# Substitutions in an antibody against a DUF1292 protein

The target was a DUF1292 domain-containing protein from Clostridiaceae, possibly just one domain of it: MSEKTMKFTDDAGNKVEYAILEQKLINKTEYVAMAPVNDKSAVEIFKIAFDKNWNETLIQVESENELNMVRQVSSIKF

The starting binder was an antibody Fv: VH: EVQLVESGGGLVQPGRSLRLSCTASGFSFDQYRMSWVRQAPGKGLEWVAEIQNELFGIHTEYAESVKGRFTISRDDSKSIVYLQMNSLRTEDTALYYCTRDEAEFAMSSYTPYTWIDVWGKGTTVTVSS VL: DIQMTQSPSSVSASVGDRVTITCRASQSIGSNLNWYQQKPGKAPKLLIYAASNLQSGVPSRFSGSGSGTDFTLTISSLQPEDFASYFCQQDYSPPLTFGGGTKVEME

Residues are numbered sequentially along each chain, not by an antibody scheme. No experiments stand behind the structures or binding outcomes described here; all are predictions.

The site centered on two target strands, T5 to D10 and N55 to Q60. Target M6, F8, F46, I48, F50 and L58 offered hydrophobic surface, with the charged K4, K7, K15 and E56 close by. The antibody met this site mainly through heavy-chain loops CDR-H2 and CDR-H3, while light-chain CDR-L3 lay beside target N53 and N55.

Candidate 1. Heavy-chain Y110G removed a CDR-H3 tyrosine that rested against target F8, F46, L58 and Q60 and hydrogen-bonded to Q60. The substitution was a large predicted gain for binding, and this design became the current lead. The glycine formed a backbone-to-backbone hydrogen bond with target L58. Heavy-chain F56 now reached target L58 and heavy-chain M107 reached target F46, although heavy-chain R33 and Q52 lost their polar links to target E56. For all its contacts, the tyrosine had probably kept the loop from settling against the strand.

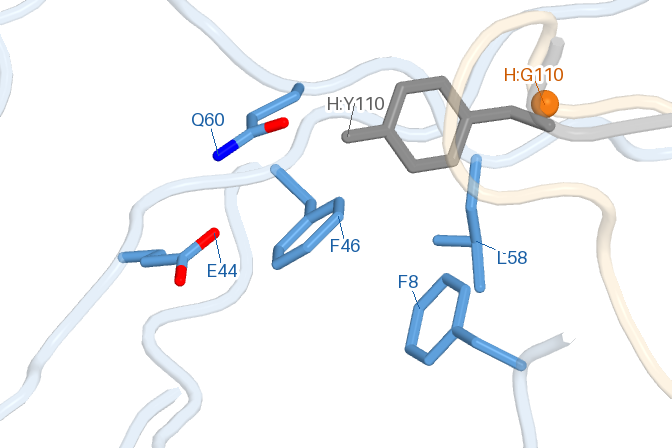
Heavy-chain Y110G, with the old side chain in gray, the new residue in orange, and target F8, F46, L58 and Q60 in blue. Throughout, dashed lines are the polar contacts of just the one model drawn; some don't hold up in repeat predictions, and the text doesn't count them.

Candidate 2. Heavy-chain F105D replaced a CDR-H3 phenylalanine whose ring touched target M6, F8 and L58 and whose backbone paired with target K7 and T9. It left the modelled hold on the target far looser than the current lead's. No reliable bound structure emerged, so there were no new contacts to read. A small, charged side chain was presumably a poor match for that hydrophobic patch.

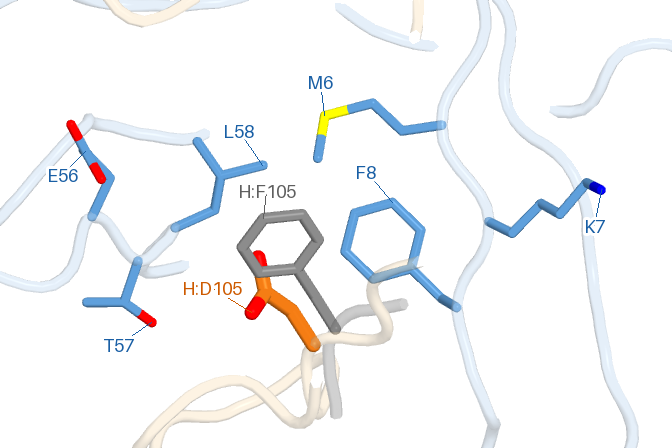
Heavy-chain F105D with target M6, K7, F8 and L58.

Candidate 3. Heavy-chain E104T changed a CDR-H3 glutamate that lay against target K7 and K15, hydrogen-bonded to T9 and formed a salt bridge with K15. The prediction suggested essentially unchanged binding, and the lead stayed. Threonine hydrogen-bonded to target T9 and to the backbone at K7 and T9. Either these bonds made up for the salt bridge, or the bridge had been worth little.

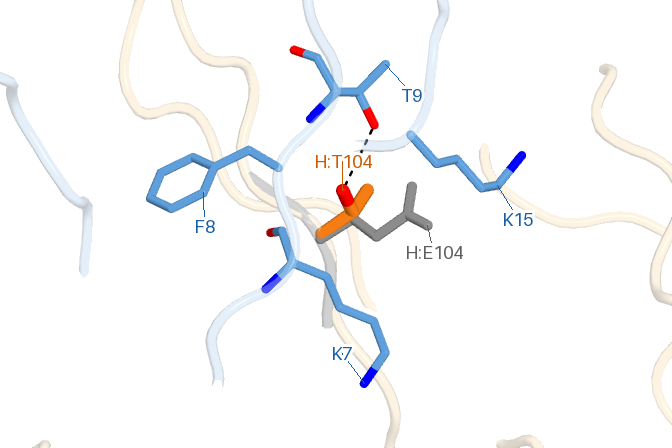
Heavy-chain E104T with target K7, F8, T9 and K15.

Candidate 4. Heavy-chain I58S altered a CDR-H2 residue with no lasting target contact, while heavy-chain G110Y replaced the glycine bonded to the backbone of target L58. Computed binding for the pair was much weaker. The serine made no steady contact either. The tyrosine regained its original partners, but the backbone bond disappeared, as did the contacts of heavy-chain F56 with target L58 and heavy-chain M107 with target F46. This mirrored candidate 1, making tyrosine the likely cause, though I58S was not tested alone.

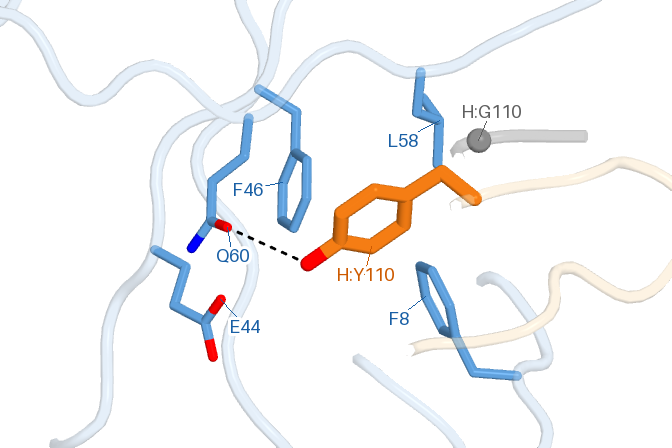
Heavy-chain G110Y with target F8, F46, L58 and Q60.

Candidate 5. Heavy-chain F105Y and G110N changed both the ring on target M6, F8 and L58 and the glycine paired with target L58. This variant was predicted to bind far less strongly than the current lead. The tyrosine kept the phenylalanine's contacts and added target E56, whereas the asparagine only grazed target E56 and T57 and lacked the backbone bond. That loss pointed toward position 110, but this pair alone could not settle it.

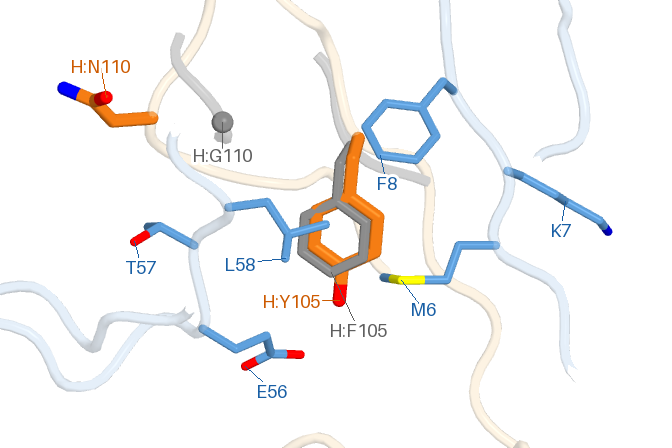
Heavy-chain F105Y and G110N with target M6, F8, E56, T57 and L58.

Candidate 6. Heavy-chain F56R replaced a CDR-H2 ring that touched target M6, I48, E56 and L58, and heavy-chain P112L replaced a CDR-H3 proline that skimmed target N55, E56 and T57. Taken as a whole, the variant was expected to bind much less tightly. Arginine formed a salt bridge with target E56 and kept M6 and I48, but lost L58, while leucine leaned on target E56. Packing on target F46 and F50 also fell away. The new charge pair may not have repaid the lost hydrophobic contact, though either substitution could have contributed.

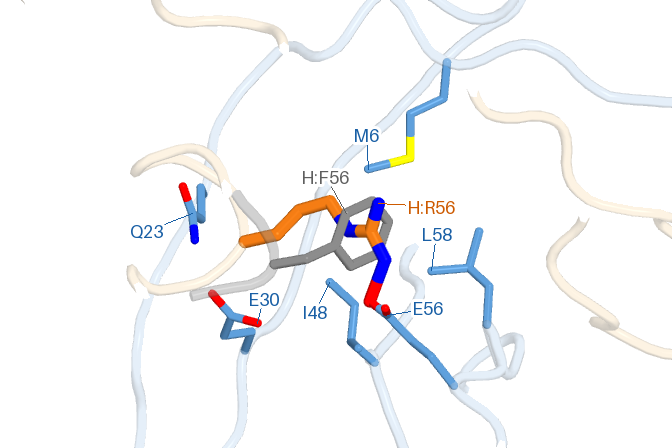
Heavy-chain F56R with target M6, I48, E56 and L58.

Candidate 7. Heavy-chain Q52Y enlarged a CDR-H2 glutamine that only brushed target E56 in the current lead. It was a large predicted loss for binding. Tyrosine made no more of target E56 than glutamine had. Elsewhere, heavy-chain L55 gained target I48 and heavy-chain E104 slipped off target K7. These small shifts did not explain so large a loss.

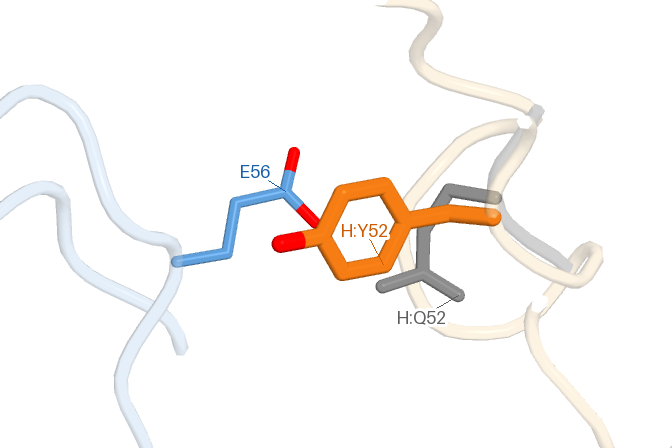
Heavy-chain Q52Y with target E56.

Candidate 8. Heavy-chain A106I added bulk to a CDR-H3 alanine in faint contact with target T9. It left the predicted hold about as it was and was not kept. Isoleucine sat against target T9, but hydrogen bonds from heavy-chain S108 to target D11 and from light-chain Y49 to target K15 were lost. The gain and losses may have cancelled.

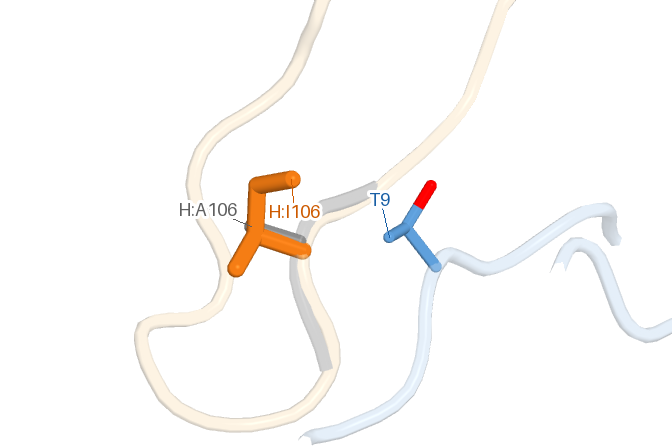
Heavy-chain A106I with target T9.

Candidate 9. Light-chain S93L replaced a CDR-L3 serine lying against target N53. The modelling suggested poorer binding than the current lead's. Leucine touched the same asparagine and gained nothing else, so the contacts offered no clear cause. A larger, greasy side chain may simply have been ill suited to this polar loop.

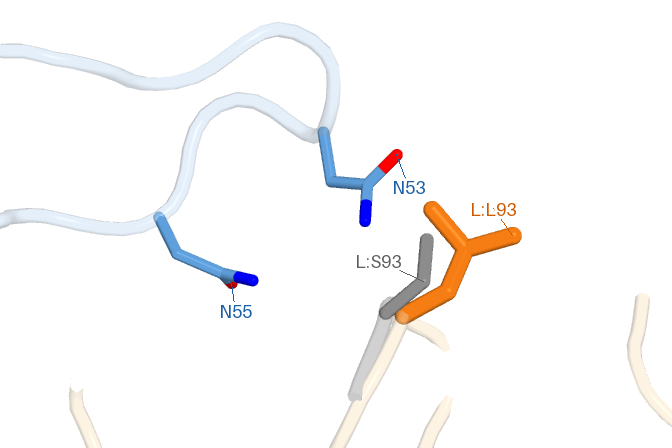
Light-chain S93L with target N53 and N55.

Candidate 10. Heavy-chain F56K exchanged the ring on target M6, I48, E56 and L58 for a lysine. The computed result was much weaker binding. Lysine made a salt bridge with target E56 but gave up all three hydrophobic partners, and heavy-chain H59 lost target F50. With no second substitution involved, this strengthened the inference that the position needed hydrophobic coverage more than a complementary charge.

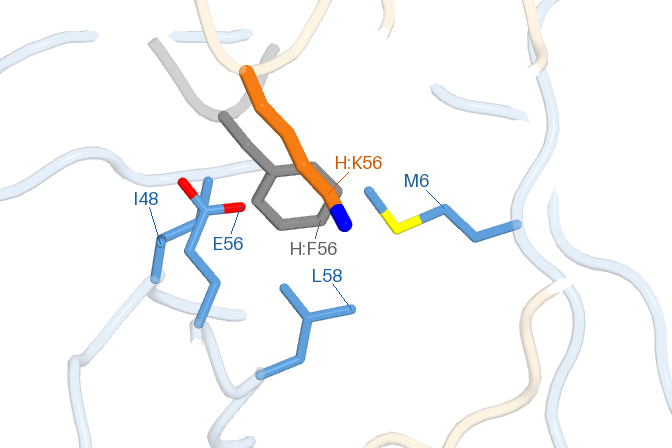
Heavy-chain F56K with target M6, I48, E56 and L58.

Candidate 11. Light-chain P94N changed a CDR-L3 proline that scarcely reached target N53 and N55. The variant was predicted to bind about as strongly as the current lead, which stayed in place. Asparagine found no steady partner. Heavy-chain Q52 settled against target E56, and light-chain Y49 lost its bond to target K15. Position 94 seemed too peripheral for this exchange to matter.

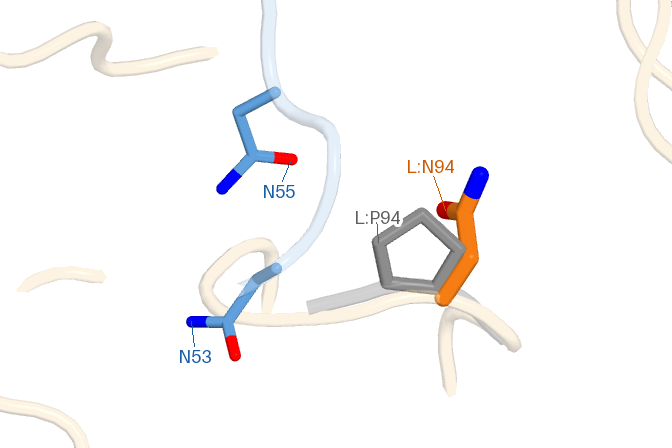
Light-chain P94N with target N53 and N55.

Candidate 12. Heavy-chain E104I removed the glutamate that engaged target K7, T9 and K15. Alongside it, heavy-chain M107L replaced a CDR-H3 methionine that touched target F8, Y18 and F46 and paired with the backbone of T9. Taken together, they were expected to bind the target more tightly, and both entered the current lead. Isoleucine lay across target K7, F8, T9 and K15, while leucine touched target F8, D10 and F46 and kept the backbone bond. Lysines have long hydrocarbon stems and isoleucine favors strand geometry, so packing may have outweighed the lost salt bridge. Neither substitution could be credited alone.

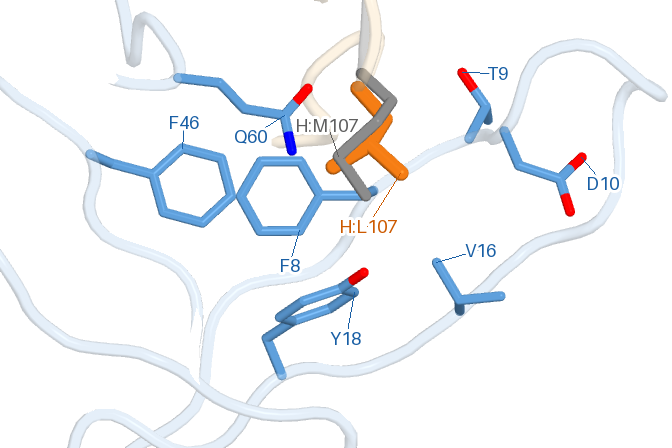
Heavy-chain M107L with target F8, T9, D10, Y18 and F46.

Candidate 13. Heavy-chain D30R reversed a CDR-H1 charge paired with target K4, and heavy-chain E102D shortened a CDR-H3 acid paired with target K7. The combination was roughly binding-neutral in the prediction and was set aside. Aspartate preserved the bridge to target K7, while arginine had no stable contact. Heavy-chain E54 took over the bridge to target K4, which may have cushioned the reversal.

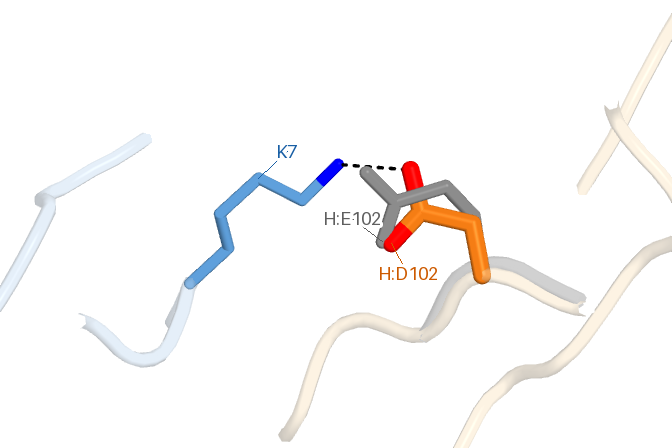
Heavy-chain E102D with target K7.

Candidate 14. Heavy-chain F105Y, now on its own, added a hydroxyl to the ring on target M6, F8 and L58. It left the modelled grip much as it was, so phenylalanine stayed. Tyrosine kept those contacts and the backbone bonds to target K7 and T9, though heavy-chain F56 lost target L58. Either ring apparently served, which further implicated G110N in candidate 5, albeit in an earlier lead.

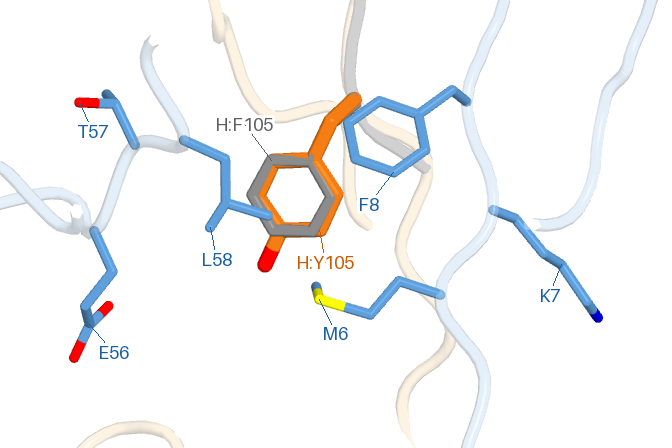
Heavy-chain F105Y with target M6, K7, F8 and L58.

Candidate 15. Heavy-chain S109I changed a CDR-H3 serine that grazed target I59, and light-chain Y49D replaced a framework tyrosine hydrogen-bonded to target K15. The prediction suggested far poorer binding. Neither new residue held a steady contact, so the aspartate made no salt bridge with the lysine. It may have been too short to reach, or isoleucine may have disturbed the loop beside heavy-chain G110; the effects could not be separated.

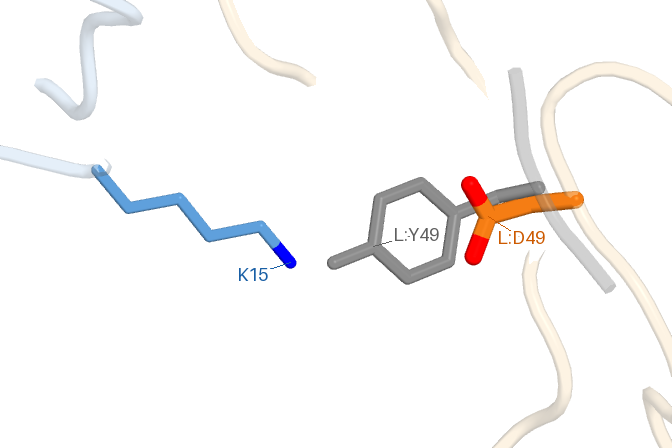
Light-chain Y49D with target K15.

Candidate 16. Heavy-chain H59L replaced a CDR-H2 histidine that by now only brushed target E56, and light-chain L96I changed a CDR-L3 residue with no lasting target contact. Computed binding was tighter, and both joined the current lead. The new leucine rested on target F50, while heavy-chain L55 lost target M6 and the isoleucine stayed out of steady contact. Hydrophobic contact with target F50 was a plausible reason, although an indirect effect of L96I remained possible.

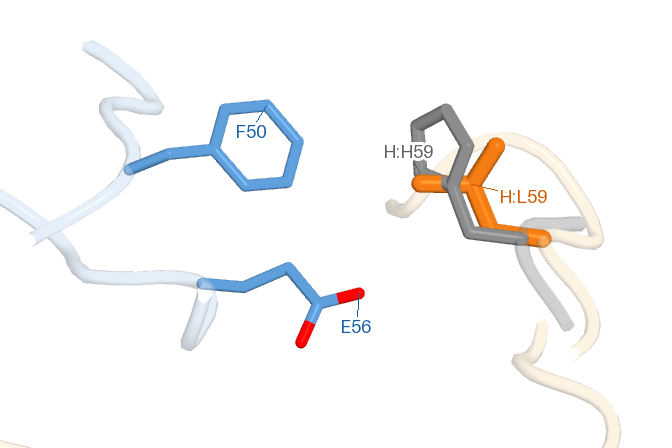
Heavy-chain H59L with target F50 and E56.

Candidate 17. Heavy-chain P112E replaced the proline skimming target N55 to T57, and light-chain Y92T removed a CDR-L3 ring lying on target N53 from a residue whose backbone bonded to target N55. This variant was predicted to bind far less strongly than the current lead. The glutamate pressed against target E56, bringing two negative charges together. Threonine kept the backbone bond but lost target N53. Repulsion and lost packing could both have contributed.

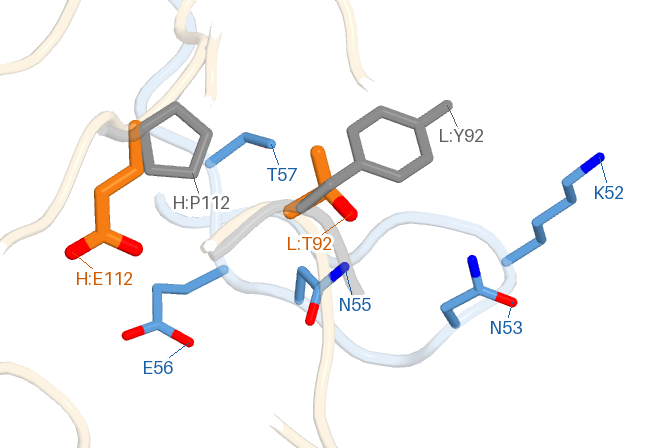
Light-chain Y92T and heavy-chain P112E with target N53, N55, E56 and T57.

Candidate 18. Heavy-chain S108D changed a CDR-H3 serine hydrogen-bonded to target D11, and heavy-chain P112N replaced the proline beside target N55 to T57. Taken as a pair, they were expected to loosen binding, and the lead stayed. Aspartate barely reached target D11, itself an acid. Asparagine bonded to the backbone of target E56, but heavy-chain G110 lost its bond to target L58 and heavy-chain L107 lost target Q60. Either substitution might have unseated the loop.

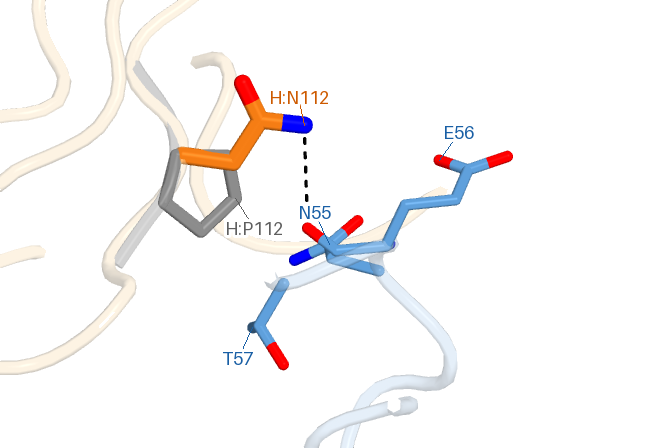
Heavy-chain P112N with target N55, E56 and T57.

The best design overall was candidate 16: VH: EVQLVESGGGLVQPGRSLRLSCTASGFSFDQYRMSWVRQAPGKGLEWVAEIQNELFGILTEYAESVKGRFTISRDDSKSIVYLQMNSLRTEDTALYYCTRDEAIFALSSGTPYTWIDVWGKGTTVTVSS VL: DIQMTQSPSSVSASVGDRVTITCRASQSIGSNLNWYQQKPGKAPKLLIYAASNLQSGVPSRFSGSGSGTDFTLTISSLQPEDFASYFCQQDYSPPITFGGGTKVEME

It carried heavy-chain H59L, E104I, M107L and Y110G with light-chain L96I. Its predicted binding was far better than the starting antibody's, and its interface was modelled with confidence.

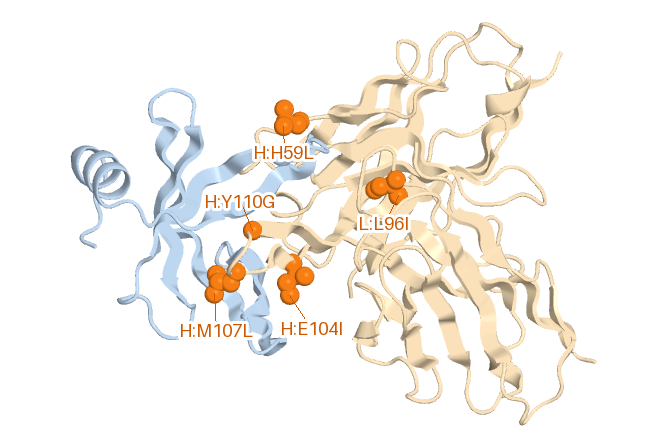
The final complex, with the target in pale blue, the binder in pale orange and the side chains that differ from the start as orange spheres.

Above all, the predictions favored a CDR-H3 that paired its backbone with both target strands: heavy-chain 105 and 107 along target K7 and T9, and a glycine at heavy-chain 110 against target L58. They favored aromatic rings over the patch around target M6 and L58, with phenylalanine at heavy-chain 56 and phenylalanine or tyrosine at 105. Aliphatic side chains at heavy-chain 104, 107 and 59 extended the packing, though each arrived as part of a pair. Around this core, the best design kept an acid at heavy-chain 102 for target K7, heavy-chain S108 for target D11, and light-chain Y49 and Y92 for target K15 and N53.

The predictions argued against aspartate at heavy-chain 105, a positive charge at heavy-chain 56, larger residues at heavy-chain 110, tyrosine at heavy-chain 52 and leucine at light-chain 93. Heavy-chain P112 also looked worth keeping, since every candidate that replaced it fared worse, though always with a second substitution. On this target, backbone pairing and hydrophobic fit appeared to count for more in predicted binding than added salt bridges.